Researcher: The target is bacterial riboflavin synthase: MFSGIVERVGTAEGVERVASGTRLKIRSDFERDPAAGESVAVNGVCLTVERASSGVFEAVVVGETLRRTTLGSLEVGSRVNLGRAVRIGDPLGGHWVQGHVDAVATLGAVSRDAADVRVEIEIPPAFRRYVAEKGSLAVDGVSLTVAAARETSAVVALVPYTLSHTIASEYAPGGRVNLEVDIVARYLEKLLEARGYFNEAAGVASAAGRTR

The starting design is a 94-residue minibinder: GYSFDGLTDEEFVEKLRELLEEIRDDDSLSDAEFLAAAREIVHAFLDQQAELVKEIYALNQDDPDYTKEYFEKNMAQSSNRFDRFDAIFDAAAS

Predicted structure:
């Protein structure tokens, strides 16, 4: 479980195909190297550290994760958001992020001014019902508030702290990001469906017209 | 009421799931009782998480990058989540 607050921006120093997927070498310069077996989020993807020394850690990304996330597109020199699992005494914040990316999303308009940046994110159809104005959304492992929800997209606002402490300063139209929806939104939607709320099979149904 | 006190982070999320599934499966609840229980559970979860945000800020007073403005943004995000989920419950009740 991760805080949704990025601790470091790291750099890919190695991208090597191996039998089980792709081995990444990431320069993180964490004050303390992660232990073998520790979880680290890379652009919001939970990875298990194989080994680490001198500010560099290695993890293998399996084929399914390479296909479902932006990790399959990493090259040597790529910058990545890094987050460590929550520990007693370590910083927590934002909303809780599982590190289980739901989808890769495409960036739309990016409007920049002196203080704030607004980024439009095209939301895949399967996840739109979990994304709404004032809700939370993890983008490359960063917990953000949805400033506006539109028919097929959402707008997030990037405050100066986020711009200076994440890869979000690199965001541009057509860019790709990892998306994870709010777990409370997912649970609540499933709960309400199971009790018959918002069920399309009821025809003219409302909450009062729940199907059996 | 519902309590999330004294839980580790993993237990905290698991407790949310367990409470919501318990009321999902309770056929004795009226529609009004079900929505009130679900709202109370979600509110208790979000309240406890907002307390953790305050604790994190207190623990990071030595970090010059963990500003009061950033703490206030995180508290505002918590408040916005309350509004978001209340809108779902309000729509379900109407």
């Amino acid at each position: 479980m991760f805080s949704g607050i990025v601790e470091r921006v790291g750099t890919a120093e190695g991208v090597e195909r191996v039998a089980s997927g792709t081995r990444l070498k990431i320069r993180s310069d964490f004050e303390r190297d992660p232990a073998a077996g520790e979880s680290v989020a890379v652009n919001g993807v939970c990875l298990t550290v194989e080994r680490a020394s001198s500010g560099v850690f290695e993890a293998v990304v399996v084929g399914e994760t390479l296909r479902r996330t932006t990790l399959g597109s990493l090259e040597v020199g790529s910058r990545v958001n890094l987050g460590r699992a929550v520990r007693i005494g370590d910083p927590l914040g934002g909303h809780w992020v599982q590190g289980h990316v739901d989808a890769v999303a495409t960036l739309g308009a990016v409007s920049r001014d002196a203080a704030d940046v607004r980024v439009e994110i095209e939301i895949p159809p399967a996840f739109r019902r979990y994304v709404a104005e004032k809700g939370s959304l993890a983008v490359d492992g960063v917990s953000l508030t949805v400033a506006a929800a539109r028919e097929t997209s959402a707008v997030v606002a990037l405050v100066p702290y986020t711009l200076s402490h994440t890869i979000a300063s690199e965001y541009a139209p057509g860019g790709r990001v990892n998306l994870e929806v709010d777990i409370v939104a997912r649970y609540l939607e499933k709960l309400l469906e199971a009790r018959g709320y918002f069920n399309e099979a009821a025809g003219v149904a409302s909450a009062a017209g729940r199907t059996r | 009421g519902y309590s999330f006190d004294g839980l580790t982070d993993e237990e905290f999320v698991e407790k949310l799931r367990e409470l919501l599934e318990e009321i999902r499966d309770d056929d004795s609840l009226s529609d009004a009782e079900f929505l009130a229980a679900a709202r109370e559970i979600v509110h208790a979860f979000l309240d406890q998480q907002a307390e953790l945000v305050k604790e994190i800020y207190a623990l990071n007073q030595d970090d010059p990058d963990y500003t009061k403005e950033y703490f206030e943004k995180n508290m505002a995000q918590s408040s916005n989540r309350f509004d978001r989920f209340d809108a779902i419950f309000d729509a379900a009740a109407s």

Where do they meet?

Modeller: Binder helices 1 and 2 lie against a target helix bearing Val184, Tyr187, Leu188, Leu191 and Arg195, and reach the target loop from Pro91 to Trp96. Binder helix 3 touches that helix too, and makes polar contacts with target Lys134, Ser136, Ser143 and Asp182. All structures and outcomes here are predictions about the interface, with no experiment behind them.

Researcher: Call the best design so far the parent. How does F34D compare with it?

Modeller: Binder Phe34, in helix 2, rests against target Leu191, Arg195 and Tyr197. The mutant is far inferior by the score. Asp34 forms a salt bridge with Arg195 but leaves the other two, and the binder shifts. A charge pair apparently cannot replace the ring's hydrophobic packing.

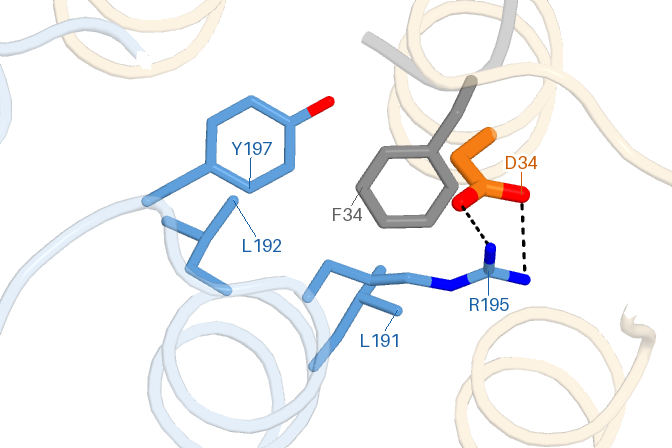
F34D, with the old side chain gray, the new one orange, and target Leu191, Leu192, Arg195 and Tyr197 blue. Dashes in these pictures mark polar contacts in a single prediction; the text counts only contacts that most of the models share.

Researcher: What about Q77V + A92W, in helix 3?

Modeller: Binder Gln77 hydrogen-bonds to target Ser136 and Ser143, while binder Ala92 touches target Tyr197 and Phe198. The predicted effect is strongly negative. Val77 touches Ser143 without those bonds, and Trp92 meets target Leu192 instead. Lost polar pairing or added bulk could be responsible.

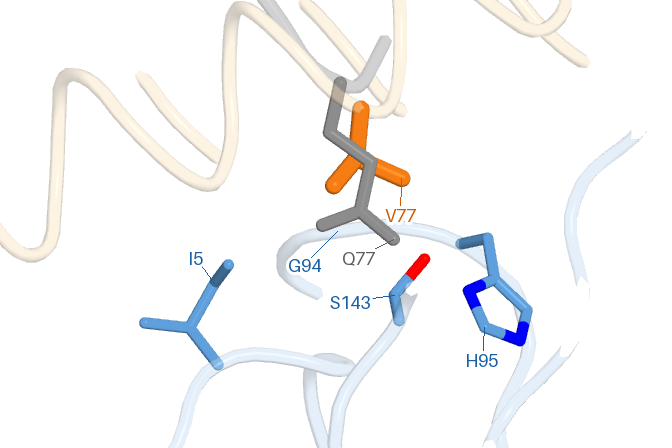
Q77V near target Ile5, Gly94, His95 and Ser143, with the old binder laid onto the new pose.

Researcher: And D83P?

Modeller: Binder Asp83, in helix 3, forms a salt bridge with target Lys134. By the score, this mutant is far inferior. Pro83 has no lasting contact, the pose moves, and binder Asn80 also leaves Lys134. Proline removes the charge and probably distorts the helix, since it cannot donate a backbone hydrogen bond.

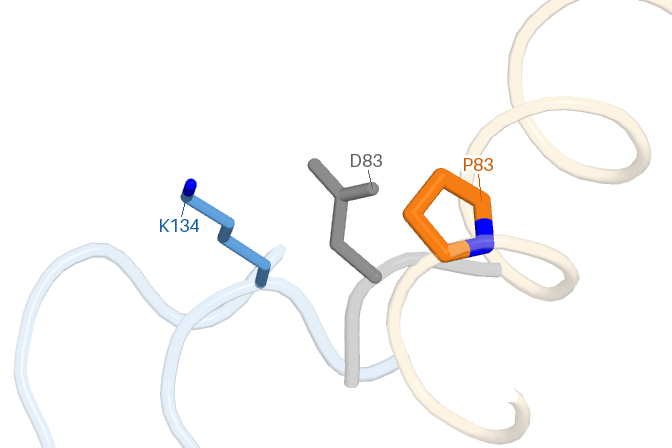
D83P beside target Lys134.

Researcher: What does L16I + L29F do?

Modeller: Binder Leu16, in helix 1, touches target Tyr187, and the backbone of binder loop residue Leu29 bonds to target Arg195. The predicted effect is large and negative. Phe29 keeps that bond, but Ile16 loses its contact and the pose shifts. Isoleucine's branching or the larger ring may disturb how the binder sits.

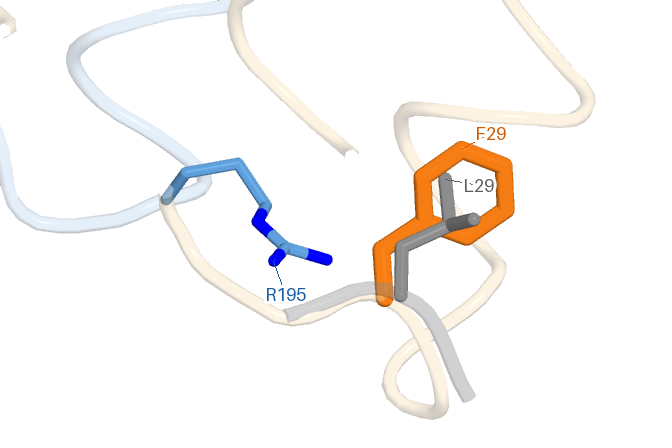
L29F near target Arg195, with the old binder superimposed on the new pose.

Researcher: How does L20F fare?

Modeller: Binder Leu20, in helix 1, leans on target Leu191. The mutant is superior by the score and becomes the parent. Phe20 keeps Leu191 and adds target Tyr187 and Leu188, so the broader ring seems to cover this hydrophobic helix face more fully.

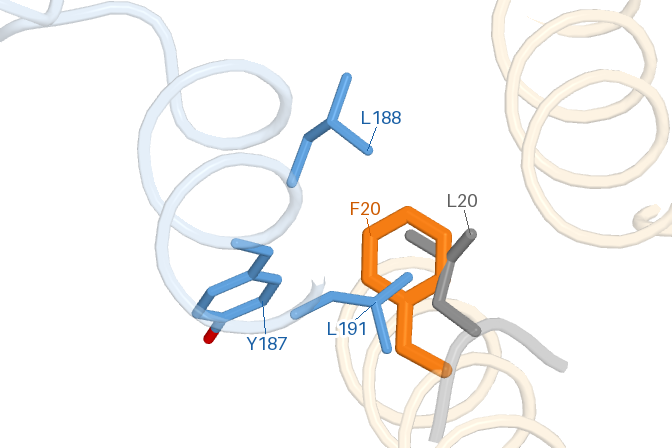
L20F among target Tyr187, Leu188 and Leu191.

Researcher: What happens with F85Y?

Modeller: Binder Phe85, in helix 3, sits against target Val184 and Ala185. The predicted effect is negative. Tyr85 keeps both, touches target Leu188, and hydrogen-bonds to target Asp182 and the Ala185 backbone, but the salt bridge to target Lys134 disappears. The new bonds may not repay the cost of taking a hydroxyl out of water.

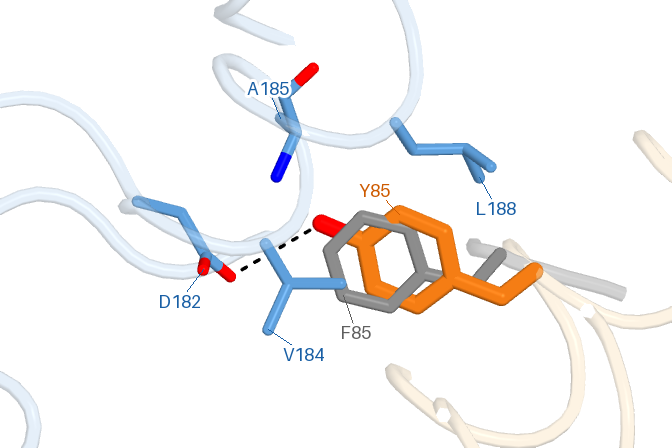
F85Y with target Asp182, Val184, Ala185 and Leu188.

Researcher: And S78I, in the same helix?

Modeller: Binder Ser78 has no stable contact with the target. The predicted effect is neutral, so the parent stays. Ile78 reaches target Gly94, but a glycine presumably offers little surface to bury.

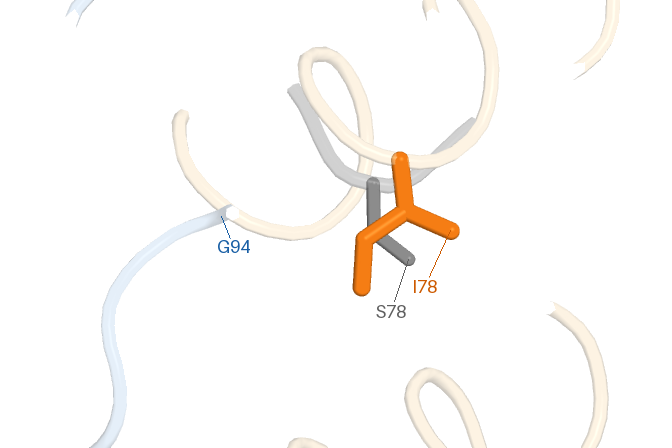
S78I beside target Gly94.

Researcher: What about Y70L?

Modeller: Binder Tyr70, in helix 3, lies against target Tyr161. The mutant is about level by the score and is not kept. Leu70 holds the same contact, which suggests that neither the ring nor its hydroxyl is essential here.

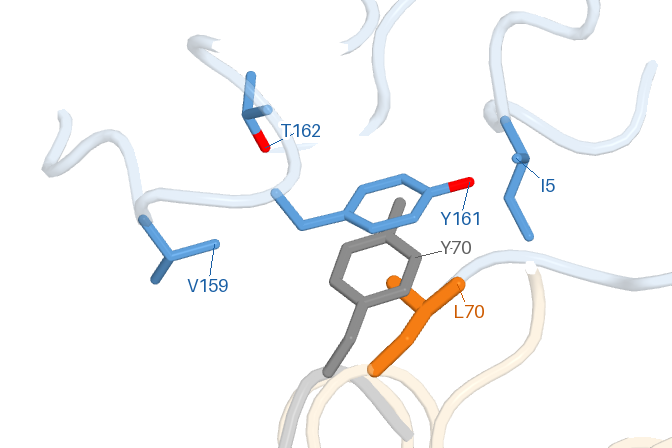
Y70L near target Ile5, Val159, Tyr161 and Thr162.

Researcher: How does D9E + R84K compare?

Modeller: Binder Asp9, in helix 1, touches target Met1. Binder Arg84, in helix 3, bonds to the backbone of target Tyr130 and lies along target Ala132, Lys134 and Gly135. The pair is inferior by the score. Glu9 moves to target Val86 and Trp96, while Lys84 retains only Ala132. That reduced coverage may be the cost, though neither mutation is isolated.

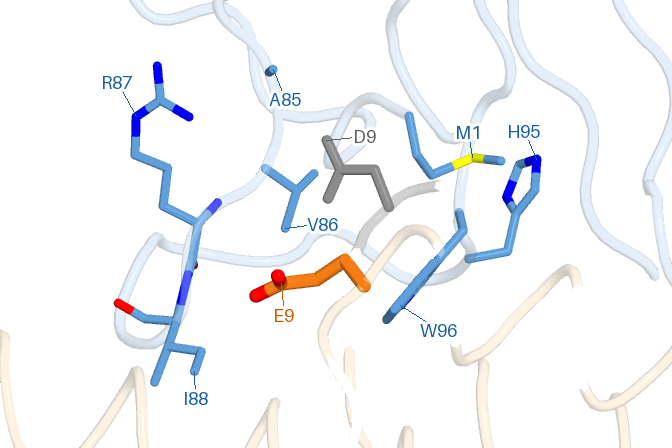
D9E near target Met1, Val86, His95 and Trp96.

Researcher: And I56A + R84F?

Modeller: Binder Ile56, in helix 2, has no persistent contact in this parent, and Arg84 sits as just described. The predicted effect is positive, and both mutations join L20F in the parent. Ala56 settles against target Pro91 and Leu92. Phe84 gives up the bond to target Tyr130, keeps the other contacts and adds target Ala185. Alanine may permit a closer approach while the ring covers more nonpolar surface, but their shares cannot be separated.

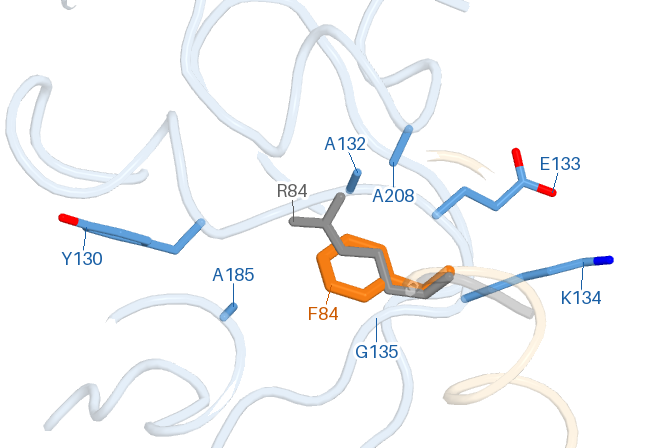
R84F with target Tyr130, Ala132, Lys134, Gly135 and Ala185.

Researcher: What does R24W + T67W do?

Modeller: Binder Arg24, in helix 1, contacts target Leu191 and Ala194, and binder loop residue Thr67 grazes target Tyr161. The mutant is far inferior by the score. Trp24 keeps its partners and Trp67 meets target Pro91, but binder Leu16 and Phe20 lose target Tyr187 and Leu188, respectively. Either bulky ring might unsettle helix 1.

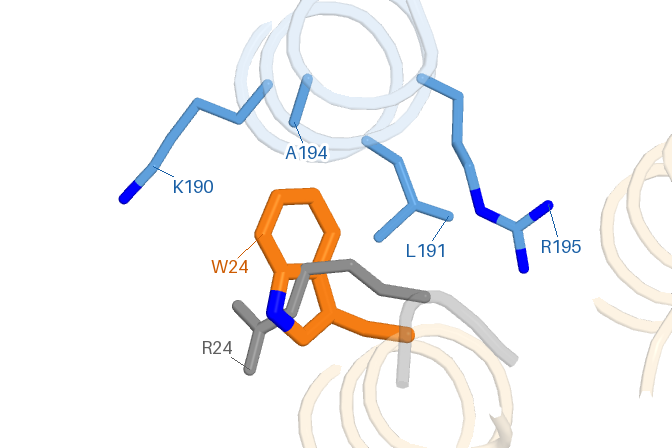
R24W beside target Lys190, Leu191, Ala194 and Arg195.

Researcher: What about Q49H?

Modeller: Binder Gln49, in helix 2, rests on target Trp96. The score is essentially unchanged, and the parent stands. His49 adds target Gly94 and His95, while binder Ala56 loses target Leu92, so gains and losses may cancel.

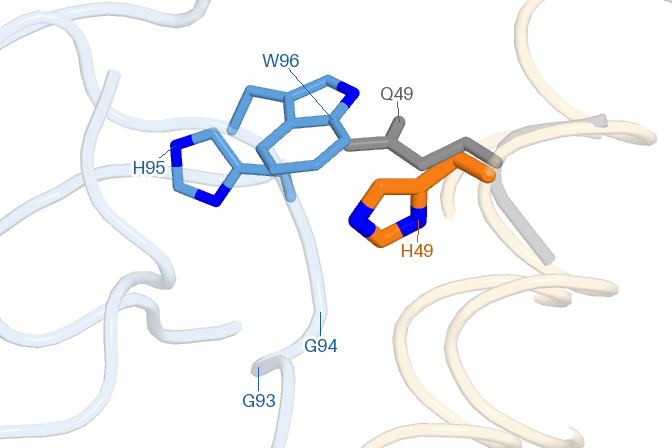
Q49H along target Gly93, Gly94, His95 and Trp96.

Researcher: How does F45K + D63M fare?

Modeller: Binder Phe45, in helix 2, covers target Val184, and binder loop residue Asp63 only brushes target Pro91. The predicted effect is strongly negative. Lys45 still touches Val184, and Met63 finds no steady partner. Placing a charge against hydrophobic surface is a plausible cause, although the loop mutation may contribute.

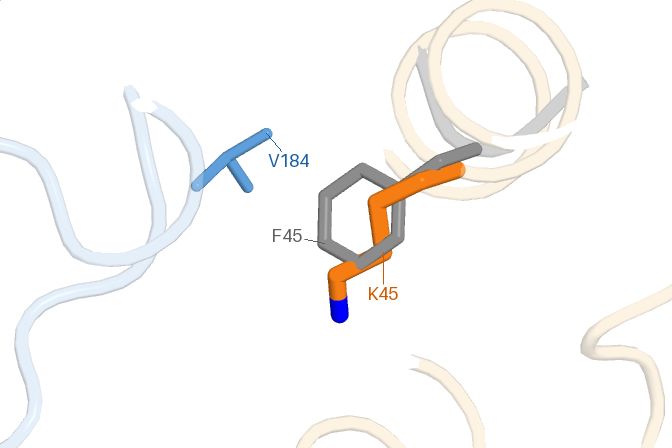
F45K beside target Val184.

Researcher: And S30F?

Modeller: Binder Ser30, in the loop before helix 2, makes marginal contact with target Arg195. By the score, the mutant is far inferior. It cannot be placed reliably on the target, so contacts offer no explanation. Serine often caps the start of a helix, and losing such a cap is one possibility.

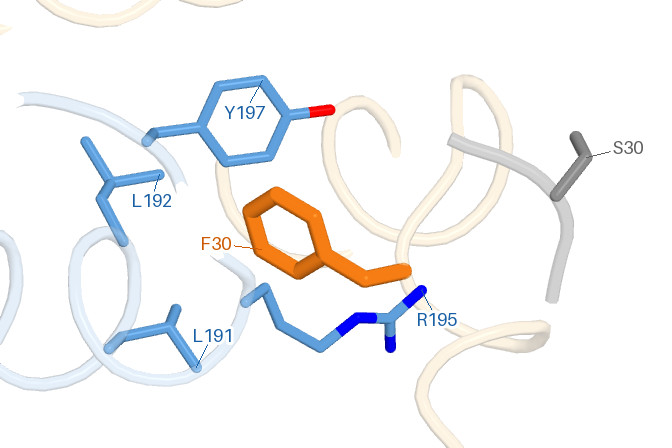
S30F laid onto the earlier design's pose, near target Leu191, Leu192, Arg195 and Tyr197.

Researcher: What happens with D9P + F12M, in helix 1?

Modeller: Binder Asp9 now touches target Met1 and Trp96 and bonds to the Met1 backbone; binder Phe12 also touches Trp96. The mutant is superior by the score and becomes the parent. Pro9 and Met12 both meet Trp96, binder Phe45 joins them, and binder Gln49 bonds to the backbone of target Gly94. Proline may suit the helix's beginning, and flexible methionine may ease packing around the tryptophan, but the credit belongs to the pair.

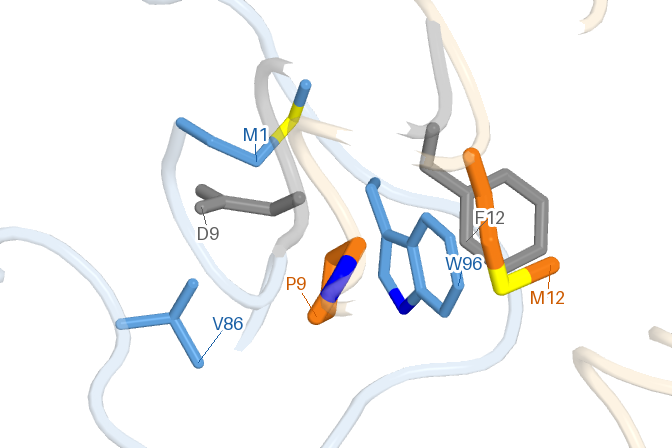
D9P + F12M with target Met1, Val86 and Trp96.

Researcher: What about I23M + A91K?

Modeller: Binder Ile23, in helix 1, touches target Leu191 and bonds through its backbone to target Arg195. Binder Ala91, in helix 3, has no regular partner. The predicted effect is neutral, and neither mutation is kept. Met23 retains the bond but leaves Leu191, and Lys91 stays unengaged. Other binder residues may cover Leu191 well enough.

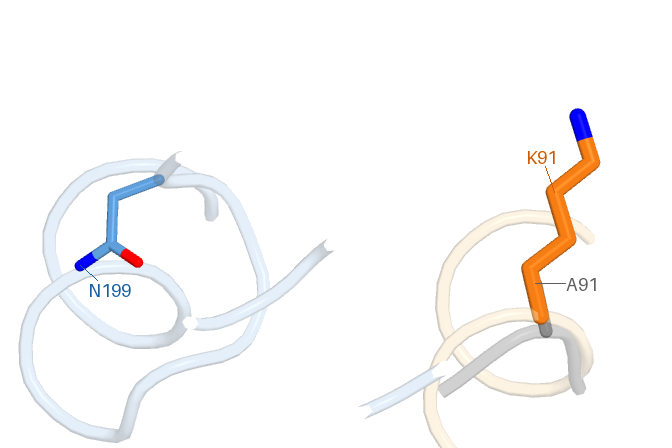
A91K near target Asn199.

Researcher: And E10H + F34I?

Modeller: Binder Glu10, in helix 1, skims target Met1, and binder Phe34 still meets target Leu191, Arg195 and Tyr197. The mutant roughly ties by the score, leaving the parent in place. His10 remains peripheral, and Ile34 loses only Tyr197. Set beside F34D, this suggests that hydrophobic contact with Leu191 matters more than aromaticity.

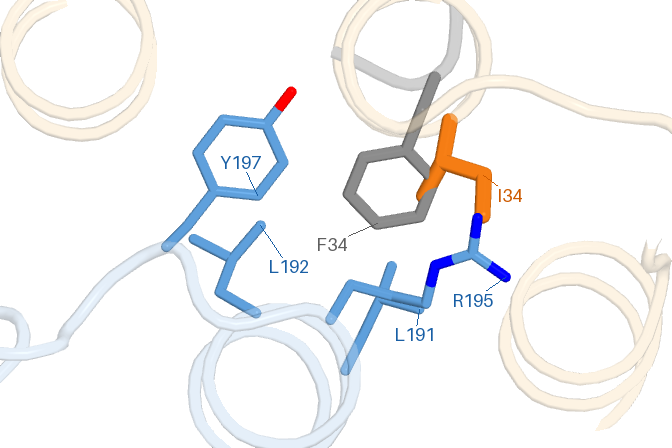
F34I among target Leu191, Leu192, Arg195 and Tyr197.

Researcher: How does Q49M + D65E compare?

Modeller: Binder Gln49 touches target Trp96 and bonds to target Gly94. Binder loop residue Asp65 touches target His165 and bonds through its backbone to target Tyr161. The predicted effect is about neutral, so the parent remains. Met49 trades the Gly94 bond for contact with target His95, while Glu65 keeps its backbone bond and adds a hydrogen bond to His165. The exchanges may balance.

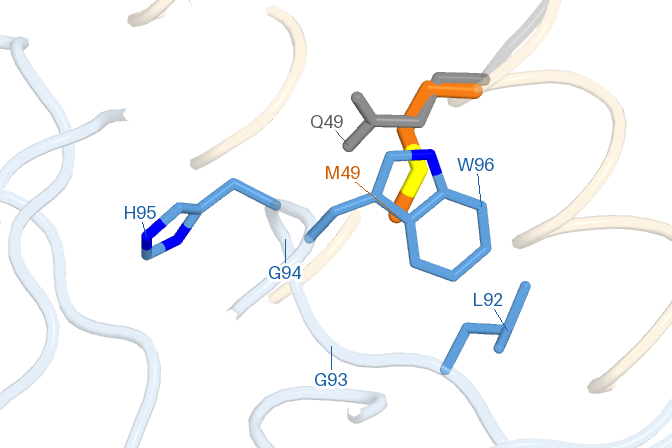
Q49M along target Leu92, Gly93, Gly94, His95 and Trp96.

Researcher: Which design is best overall?

Modeller: The one carrying D9P + F12M + L20F + I56A + R84F, which is far superior to the start by the score and has a confidently predicted interface. Its sequence is: GYSFDGLTPEEMVEKLRELFEEIRDDDSLSDAEFLAAAREIVHAFLDQQAELVKEAYALNQDDPDYTKEYFEKNMAQSSNRFDFFDAIFDAAAS

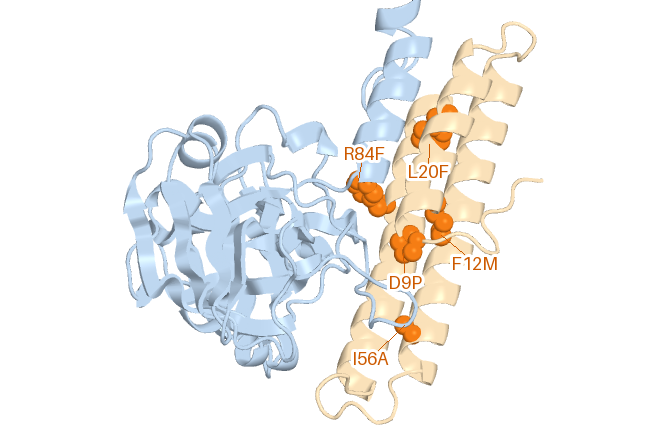
The final complex, with the target pale blue, the binder pale orange, and side chains that differ from the start as orange spheres.

Researcher: What does this target want from a binder?

Modeller: The predictions favor hydrophobic coverage of the target helix from Val184 to Leu191, with phenylalanine at binder positions 20, 45 and 85, and phenylalanine or isoleucine at 34. Alongside it, they favor keeping the polar contacts of binder Gln77 with target Ser136 and Ser143, and binder Asp83 with target Lys134. Binder Arg81 pairs with target Asp182, though no mutant tests it.

Binder Pro9 and Met12 are favored together around target Trp96, as is a small Ala56 by the target loop combined with an aromatic Phe84. The predictions argue against charge at binder position 34 and probably 45, a hydroxyl at 85, proline at 83 and phenylalanine at 30. Extra contacts alone, as at binder positions 49 and 78, do not ensure stronger predicted binding.